# Supplementary Note: Substitutions at the Interface of an Antibody Fv and a DUF5666 Domain-Containing Protein

The target is a DUF5666 domain-containing protein from *Inquilinus*. The binder, an antibody Fv, covers a face built from strand residues Glu26 to Leu30, Pro75, Val77, Arg79 and Glu95, flanked by loop residues Arg21, Asp49, Asp99 to Tyr101, Met103, Thr105 and Tyr108. This surface is mixed: basic Arg21, Lys27 and Arg79 lie among acidic residues and a greasy patch around Ile100 and Tyr101. Every structure and every effect on binding described here is computed; none is measured.

Target sequence: MAQAPVVVAQAPATTVYVPARPMLTEKSGLIDFVLTDGSGRPEGAILRDKTLIRFSPSLAAAMDPDRSRLAPGRPLVVRGTVTGGRKSPALEAVEMGTDIYSMVTLGY

Starting design: VH: QVQLVQSGAEVKKPGESLKISCKGSGYDFTRDPIGWVRQKPGKGLEWVGIIYPVDSDTRYSPSFQGLVTFSADKSSSTAYLQWSSLQASDTAIYYCARTMAFDGHLVMYVWGQGTTVTVSS VL: QSVLTQPPSASGTPGQRVTISCSGGSSNIGSNNVNWYQQLPATAPKLLIYNNAFRPSGVSDRFSGSKSGTSASLAISGLQSVDEADYFCAASGDNGEEVLFGGGTKLTVL

Predicted structure:
Amino acid sequence: MAQAPVVVAQAPATTVYVPARPMLTEKSGLIDFVLTDGSGRPEGAILRDKTLIRFSPSLAAAMDPDRSRLAPGRPLVVRGTVTGGRKSPALEAVEMGTDIYSMVTLGY
Amino acid sequence: QVQLVQSGAEVKKPGESLKISCKGSGYDFTRDPIGWVRQKPGKGLEWVGIIYPVDSDTRYSPSFQGLVTFSADKSSSTAYLQWSSLQASDTAIYYCARTMAFDGHLVMYVWGQGTTVTVSS
Amino acid sequence: QSVLTQPPSASGTPGQRVTISCSGGSSNIGSNNVNWYQQLPATAPKLLIYNNAFRPSGVSDRFSGSKSGTSASLAISGLQSVDEADYFCAASGDNGEEVLFGGGTKLTVL
Repeated sequence: MAQAPVVVAQAPATTVYVPARPMLTEKSGLIDFVLTDGSGRPEGAILRDKTLIRFSPSLAAAMDPDRSRLAPGRPLVVRGTVTGGRKSPALEAVEMGTDIYSMVTLGY
Repeated sequence: QVQLVQSGAEVKKPGESLKISCKGSGYDFTRDPIGWVRQKPGKGLEWVGIIYPVDSDTRYSPSFQGLVTFSADKSSSTAYLQWSSLQASDTAIYYCARTMAFDGHLVMYVWGQGTTVTVSS
Repeated sequence: QSVLTQPPSASGTPGQRVTISCSGGSSNIGSNNVNWYQQLPATAPKLLIYNNAFRPSGVSDRFSGSKSGTSASLAISGLQSVDEADYFCAASGDNGEEVLFGGGTKLTVL
């Protein structure tokens, strides 16, 4: 199957492509297990419903500076973008916390 | 700390127009959609609809379609609910709320204090 | 004519456990999460429970939520006079950007 890039037709001078609203998704659940990088820093979590949450180590450190909140059985609330290409979509976190009122972000 | 402050109480007559406001502070106003909820005297909560301040996209409950208009002003961090012609049955408290959508399921997690609208002849 | 059905009232004495039910159908509670809102007298509603069972910070662990099939339940243990309020369940409907509310339950602490 040919894979074509997104083709912006040569628009008439008065036509402007307006981007769709950003697709931010919110998810909450109990952590099943935490994913770490090669140096042991948290970089993701699997929730008990099998949702994969990815986040930067910097965001994890901002959310959980004392290393007590990212752990199995603990709640996680996330706002992020759905990563494409999977039957069970993963979220790339922009914002996360232990509950809906205590979410942190490093920016968009 | 109050994140949504709504405009003061209104007393109107049938047929008059009205625009009430919901001002956000202490957060990026364009981050969350603003939901609107009506509560008639002595009654429960009713969904009016939602506005996305980032692009002013709106969705109205079928019961309110064509009866009210939402708008938002990003520069003043304010959402608005407007009637072109009030009816006595519009007498109610109107709440705005910051909303999250967990897998499309709306949660209103920060509420304004409400604006009481009284419409009597 | 709420799509979600709650008992109009409930009561208990201090220290008791009270349960408030919320019944719906397959297209709302059966497919979607349930939230609970508390409305103290003459105040705005407040989020009490979200996504069936999650308590936001600031909500006492005396409150718990659950969902089974097309029904949800809010339980209040160790009942206190400050719990006297209206309680509303809510769930999204078919179109996802619509909120369906229960009719509300007025809880009286005797």

Binder residues carry the prefix heavy or light and are numbered sequentially along each chain; residues without a prefix belong to the target. Each round alters the current reference, which at first is the starting design.

## Round 1: heavy F102Y and light P56I

Heavy Phe102, in CDR-H3, packs on Glu26, Lys27, Ser28, Val77 and Ile100. Light Pro56, in CDR-L2, packs on Tyr101. Carrying F102Y and P56I, the complex is predicted to be far less stable than the reference, which is retained. The model offers no trustworthy placement for either new side chain. The added hydroxyl of tyrosine may suit this largely buried contact poorly, but the pair cannot be separated.

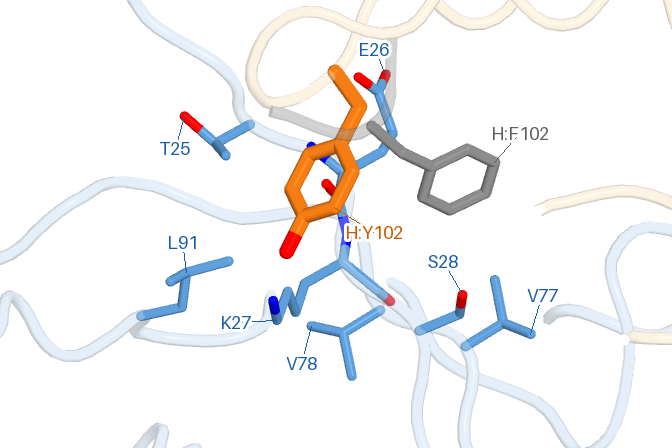
Heavy F102Y, with the old side chain in gray, the new one in orange and target residues including Glu26, Lys27, Ser28 and Val77 in blue, laid onto the earlier design's pose. Each close-up shows one of several predicted models, with close polar atoms joined by dashes; the text goes by what most predictions agree on, which may be fewer bonds.

## Round 2: heavy V107A and light N51Y

Heavy Val107, in CDR-H3, makes only marginal contact with Ile100, while light Asn51, in CDR-L2, hydrogen-bonds to Ser28. When introduced into this binder, V107A and N51Y together are predicted to impair binding severely, and the reference stands. Neither residue can be positioned reliably. Tyrosine is much bulkier than asparagine, so crowding near Ser28 is a plausible cause, though not an isolated one.

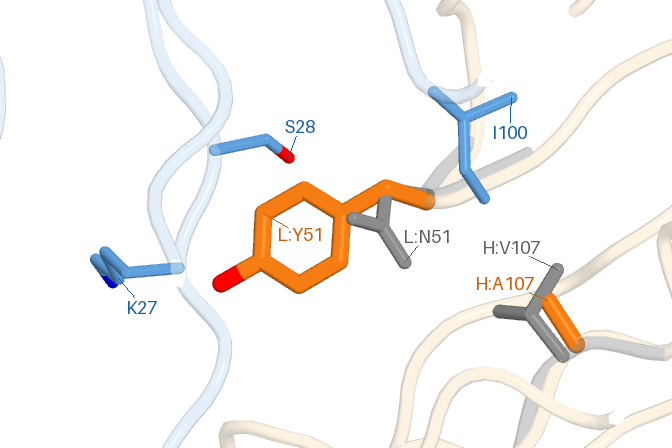
Light N51Y and heavy V107A near Lys27, Ser28 and Ile100, laid onto the earlier design's pose.

## Round 3: heavy Y52L and heavy A101L

Heavy Tyr52, in CDR-H2, packs on Arg21. Heavy Ala101, in CDR-H3, forms a hydrogen bond to Glu26 through its own backbone. Predicted affinity for the target following Y52L and A101L, with the reference as comparison, decreases plainly; the reference is kept. The binder shifts, Leu52 finds no lasting contact, and Leu101 only grazes Glu26 without the hydrogen bond. Leucine's extra bulk at position 101 may disturb the close approach of the backbone.

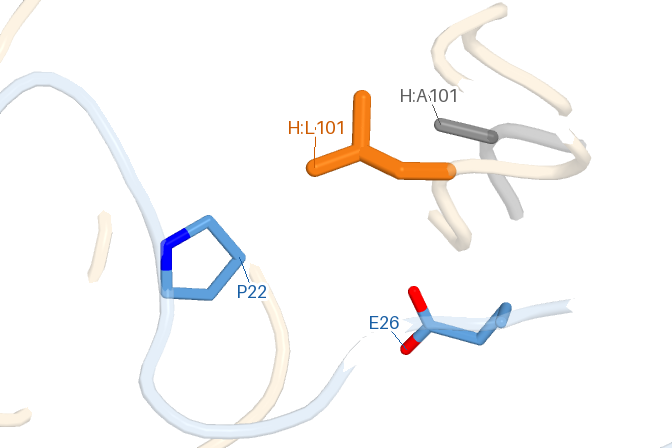
Heavy A101L beside Pro22 and Glu26.

## Round 4: heavy F102L and light P56A

The same two positions as in Round 1 are revisited: heavy Phe102 on its strand patch and light Pro56 against Tyr101. Should F102L and P56A be adopted, the target is predicted to be held about equally tightly, so the reference does not change. Leu102 keeps its packing on Glu26, Lys27, Ser28 and Ile100 but not on Val77, and Ala56 still packs on Tyr101. Heavy Asp103 gains hydrogen bonds to Ser28, while light Tyr50 loses one to the backbone of Ile100. Both replacements are nonpolar and no bulkier than the originals, which may be why they are tolerated.

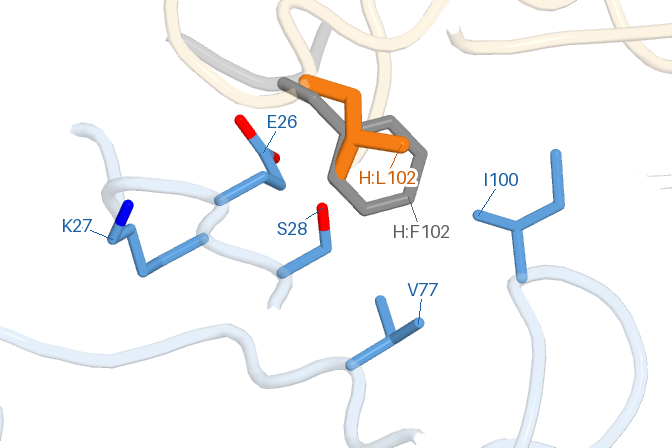
Heavy F102L facing Glu26, Lys27, Ser28, Val77 and Ile100.

## Round 5: heavy Y52D and heavy V107F

Heavy Tyr52 packs on Arg21, and heavy Val107 lies at the fringe of Ile100. Annotation for Y52D with V107F: strongly affinity-reducing, as predicted, with the reference retained. No dependable arrangement emerges for either residue. Opposite charge alone might have favored aspartate near Arg21, so the contacts leave this result unexplained.

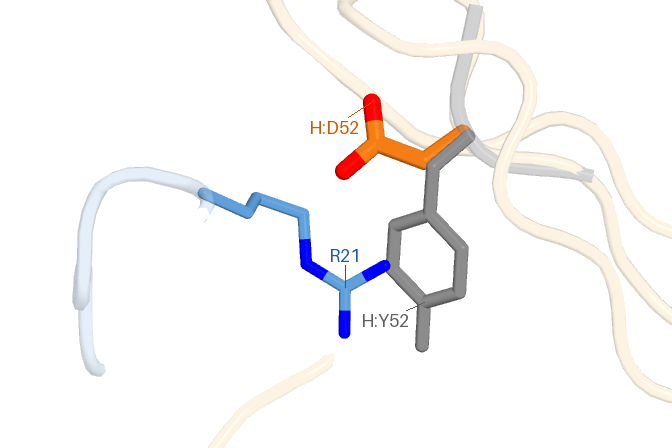
Heavy Y52D near Arg21, laid onto the earlier design's pose.

## Round 6: heavy D57Y and light P56F

Heavy Asp57, in CDR-H2, forms a salt bridge with Arg21; light Pro56 packs on Tyr101. Benchmarked against the reference, the variant with D57Y and P56F ranks far lower for predicted binding and is set aside. The modelled interface is too uncertain to assign new contacts. Tyrosine cannot replace the negative charge opposite Arg21, a likely but unisolated contribution.

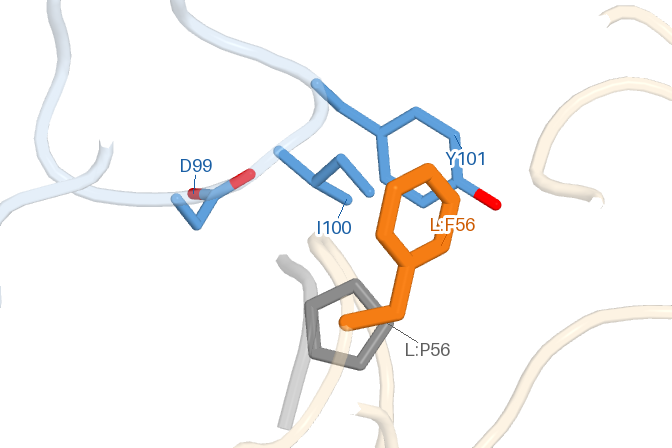
Light P56F near Asp99, Ile100 and Tyr101, laid onto the earlier design's pose.

## Round 7: heavy F102I and light F54M

Heavy Phe102 covers Glu26, Lys27, Ser28, Val77 and Ile100. Light Phe54, in CDR-L2, packs on Gly29, Leu30 and Pro75. Carrying F102I and F54M, the complex is predicted to be more stable than the reference, and this variant becomes the new reference. Ile102 touches its neighbors only lightly, whereas Met54 retains all three of its partners. Heavy Asp103 now packs on Lys27, yet hydrogen bonds from light Tyr50 and light Asn51 disappear. The contact changes do not account for the gain.

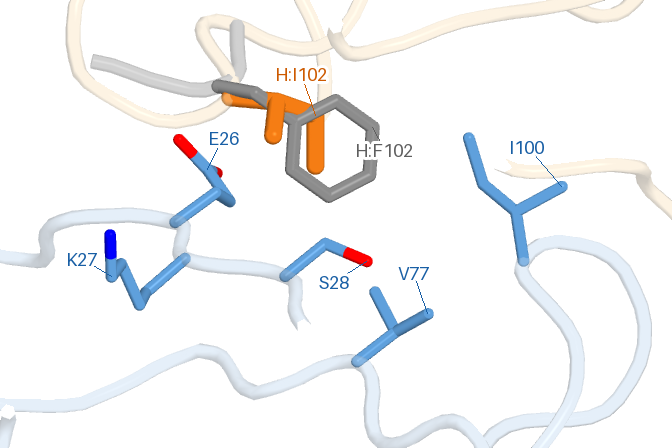
Heavy F102I facing Glu26, Lys27, Ser28, Val77 and Ile100.

## Round 8: heavy I102F and light P56D

In the new reference, heavy Ile102 lightly touches Glu26, Lys27, Ser28 and Val77, and light Pro56 packs on Tyr101. When introduced into this binder, I102F and P56D are predicted to impair binding to the target severely; the reference holds. Phe102 regains its broad packing, and Asp56 both packs on and hydrogen-bonds to Tyr101. Heavy Arg31, however, loses its contacts with Tyr108. Added local contacts evidently do not guarantee a better prediction, and the listed changes do not explain the size of the loss.

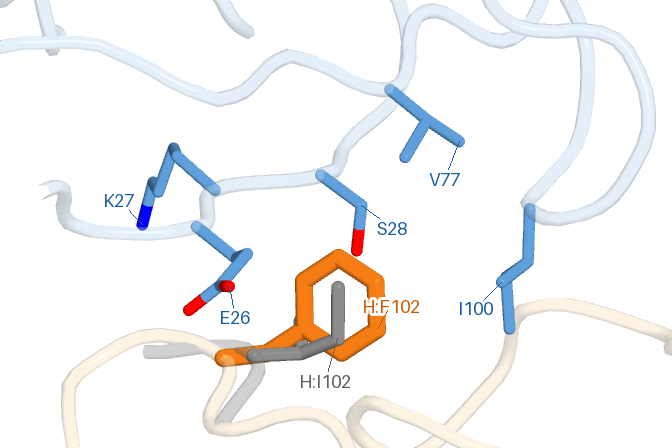
Heavy I102F facing Glu26, Lys27, Ser28, Val77 and Ile100.

## Round 9: heavy D57Y and light M54Y

Heavy Asp57 pairs with Arg21 in a salt bridge, and light Met54 packs on Gly29, Leu30 and Pro75. Predicted affinity following D57Y and M54Y, with the reference as comparison, decreases plainly, and the reference remains. The pose moves; Tyr57 has no lasting contact, and Tyr54 merely skims Gly29 and Leu30. Loss of the charge pairing with Arg21 offers one reason, loss of the methionine packing another.

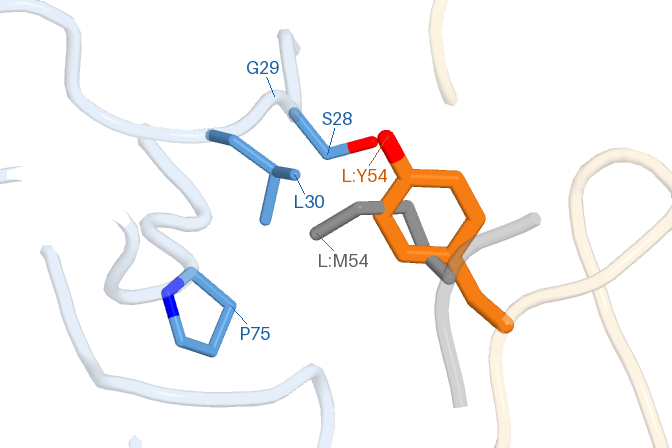
Light M54Y near Ser28, Gly29, Leu30 and Pro75.

## Round 10: heavy D32I and light S57T

Heavy Asp32, in CDR-H1, forms a salt bridge with Arg79 despite lying close to the like-charged Glu26. Light Ser57, in CDR-L2, hydrogen-bonds to Asp99 through both backbone and side chain. Should D32I and S57T be adopted, the target is predicted to be held far more weakly; the reference is unchanged. Ile32 scarcely meets Arg79, while Thr57 preserves both hydrogen bonds. The lost charge pairing is therefore the likelier cause, though the two substitutions are not tested apart.

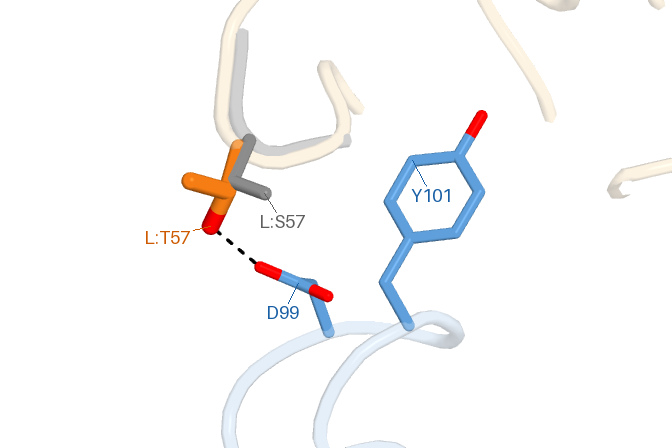
Light S57T beside Asp99 and Tyr101.

## Round 11: heavy Y109F and light N51K

Heavy Tyr109, in CDR-H3, packs on Ile100 and Tyr101 and hydrogen-bonds to Tyr101 through its backbone. Light Asn51 has only a marginal contact with Ser28 in this reference. Annotation for Y109F with N51K: affinity-enhancing, as predicted, and the variant becomes the reference. Phe109 keeps the aromatic packing without the backbone hydrogen bond, and the Lys51 side chain hydrogen-bonds to the backbone of Ser28. Lysine's greater length may help it reach Ser28, but the two contributions remain merged.

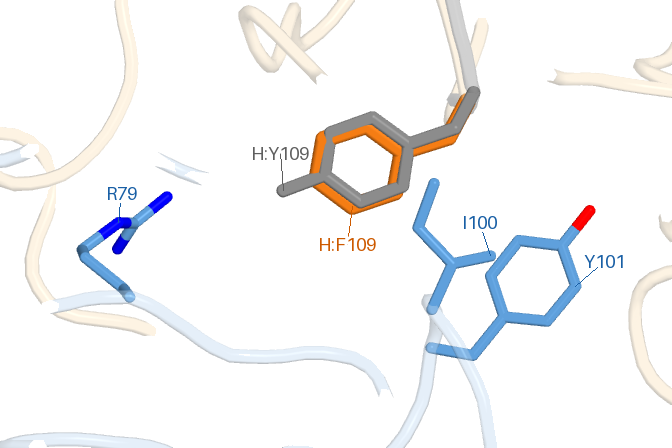
Heavy Y109F near Arg79, Ile100 and Tyr101.

## Round 12: heavy R31D and heavy F109H

Heavy Arg31, in CDR-H1, forms a salt bridge with Glu95, and heavy Phe109 packs on Ile100 and Tyr101. Benchmarked against the reference, the variant with R31D and F109H ranks far lower for predicted binding and is not carried forward. Neither side chain receives a reliable position. Aspartate would set like charge against Glu95, a probable penalty that may be compounded by the more polar histidine.

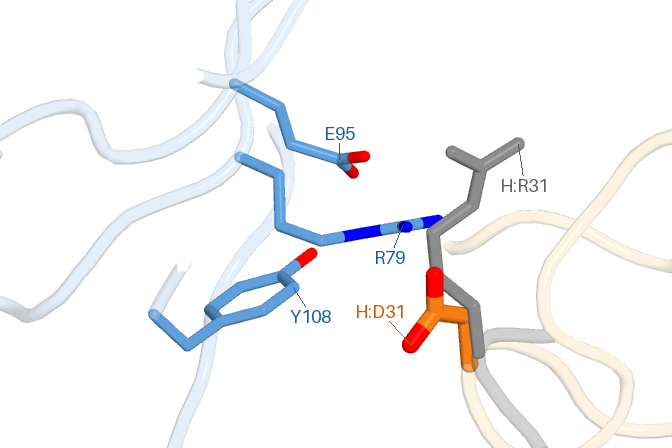
Heavy R31D near Arg79, Glu95 and Tyr108, laid onto the earlier design's pose.

## Round 13: heavy D55G and heavy D103E

Heavy Asp55, in CDR-H2, packs on Ala20. Heavy Asp103, in CDR-H3, shares a backbone-to-backbone hydrogen bond with Glu26 and a salt bridge with Lys27. Carrying D55G and D103E, the complex is predicted to be less stable than the reference, which stays in place. The pose shifts; Gly55 has no lasting contact, and Glu103 keeps the backbone bond but only packs on Lys27, with like-charged Asp49 nearby. The longer acidic side chain seems a poorer fit, although D55G may also contribute.

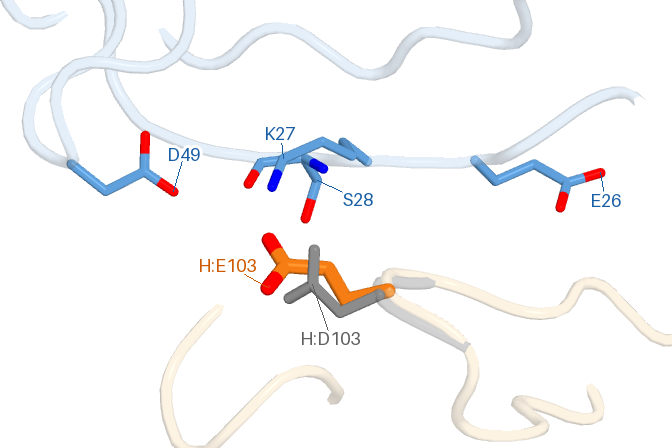
Heavy D103E among Glu26, Lys27, Ser28 and Asp49.

## Round 14: heavy Y52L and heavy V110I

Heavy Tyr52 packs on Arg21, and heavy Val110, in CDR-H3, packs on Tyr101. When introduced into this binder, Y52L and V110I are predicted to have almost no effect on binding to the target, and the reference is unaltered. Leu52 lightly touches Pro19, Ala20 and Arg21; Ile110 still packs on Tyr101. The pose shifts and the salt bridge between heavy Asp57 and Arg21 is lost, but the backbones of heavy Arg31 and heavy Phe109 gain hydrogen bonds to Arg21 and Tyr101. These exchanges may offset one another.

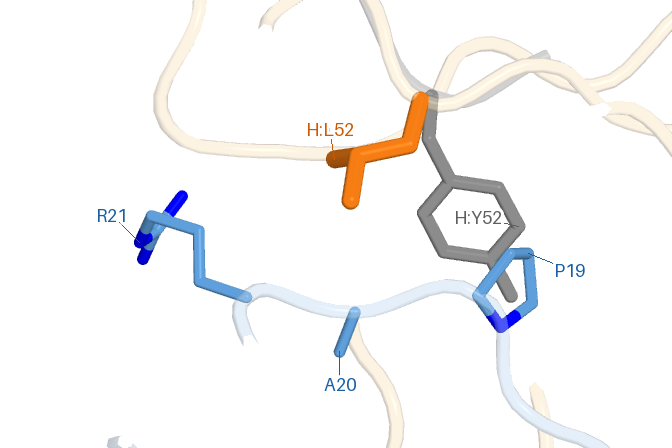
Heavy Y52L near Pro19, Ala20 and Arg21.

## Round 15: heavy P33I and heavy M100K

Heavy Pro33, in CDR-H1, has no lasting target contact. Heavy Met100, in CDR-H3, packs on Glu26, Ile100 and Met103. Predicted affinity following P33I and M100K, with the reference as comparison, increases, and the variant becomes the reference. Ile33 still contacts nothing steadily. Lys100 maintains the methionine's packing and adds a salt bridge with Glu26, despite like-charged Arg79 nearby. That new charge pairing is the most visible reason, though an indirect effect of P33I remains possible.

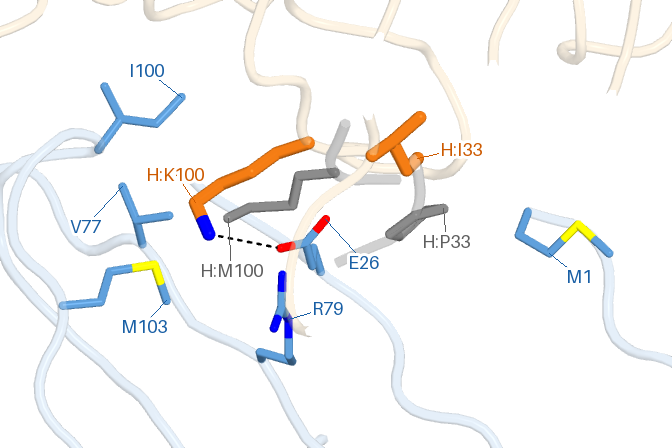
Heavy M100K and P33I, with target residues including Glu26, Arg79, Ile100 and Met103.

## Round 16: heavy Y52W and heavy I102F

In this reference heavy Tyr52 has no steady target contact, and heavy Ile102 packs on Lys27. Should Y52W and I102F be adopted, the target is predicted to be held far more weakly; the reference is retained. Trp52 also lacks a steady partner, while Phe102 again spreads over Glu26, Lys27, Ser28, Val77 and Ile100. As in Round 8, the wider packing accompanies a worse prediction, and the contacts do not say why.

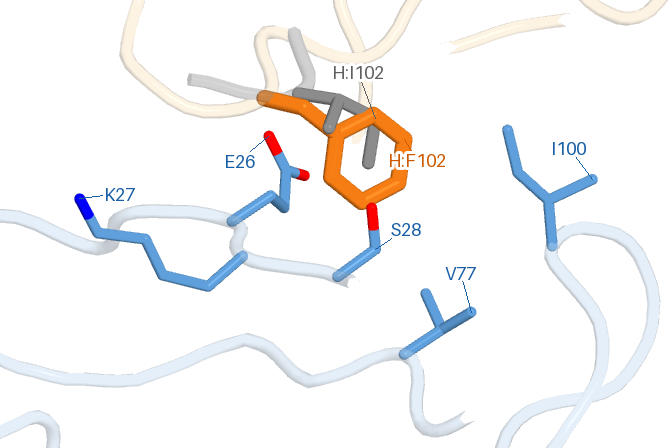
Heavy I102F facing Glu26, Lys27, Ser28, Val77 and Ile100.

## Round 17: heavy K100M and heavy F109Y

Heavy Lys100 packs on Glu26, Ile100 and Met103 and forms the salt bridge with Glu26; heavy Phe109 packs on Ile100 and Tyr101. Annotation for K100M with F109Y: affinity-reducing, as predicted, leaving the reference in place. Met100 retains the packing but not the salt bridge. Tyr109 retains its packing and regains the backbone hydrogen bond to Tyr101. Loss of the charge pairing with Glu26 is the simplest explanation, though F109Y may share in it.

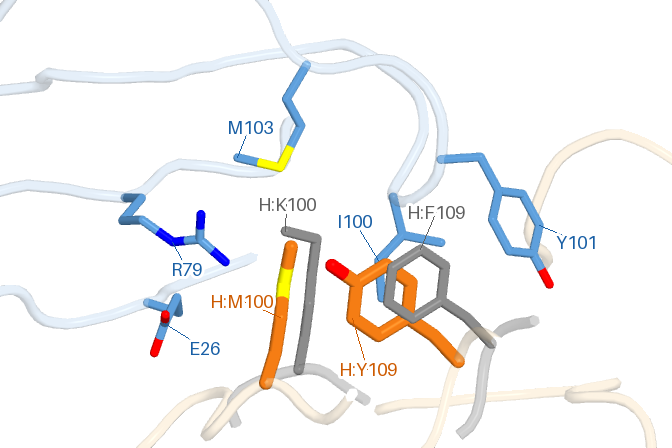
Heavy K100M and F109Y near Glu26, Arg79, Ile100, Tyr101 and Met103.

## The overall best design

The variant from Round 15 is the best of the series, predicted to bind far better than the starting design. It carries heavy P33I, M100K, F102I and Y109F with light N51K and F54M.

Final design: VH: QVQLVQSGAEVKKPGESLKISCKGSGYDFTRDIIGWVRQKPGKGLEWVGIIYPVDSDTRYSPSFQGLVTFSADKSSSTAYLQWSSLQASDTAIYYCARTKAIDGHLVMFVWGQGTTVTVSS VL: QSVLTQPPSASGTPGQRVTISCSGGSSNIGSNNVNWYQQLPATAPKLLIYKNAMRPSGVSDRFSGSKSGTSASLAISGLQSVDEADYFCAASGDNGEEVLFGGGTKLTVL

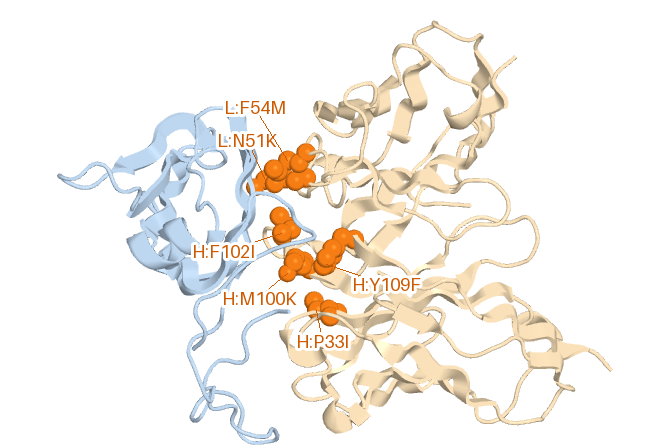
The whole final complex, with the target in pale blue, the binder in pale orange and the side chains that differ from the start as orange spheres.

## What this target wants from a binder

The predictions favor charge complementarity along the target's strand edge. At heavy 100, a lysine that can pair with Glu26 while still packing on Ile100 and Met103 looks preferable to methionine. Heavy Arg31 near Glu95, heavy Asp32 near Arg79 and heavy Asp103 near Lys27 are best left alone: each replacement tried there ranks worse, always alongside a second substitution. Heavy Asp57 also merits caution, although its salt bridge with Arg21 is lost in Round 14 at little predicted cost.

Around Ile100 and Tyr101, heavy 109 favors an aromatic side chain, with phenylalanine appearing in the better designs. Light 56 calls for something small and nonpolar: proline stays throughout and alanine is tolerated, whereas isoleucine, phenylalanine and aspartate all occur in much poorer variants. Heavy 101 probably needs to remain small, so that its backbone can reach Glu26.

At heavy 102, isoleucine is favored and leucine roughly matches the original phenylalanine; tyrosine, and phenylalanine returned to later references, accompany large losses. At light 51, lysine is preferred to bulky tyrosine, and at light 54, flexible methionine to tyrosine. Heavy 52 tolerates leucine in one setting, but aspartate and tryptophan appear only in much weaker variants. Because substitutions come in pairs, these preferences are inferences, and more contact at one position should not be mistaken for a better interface.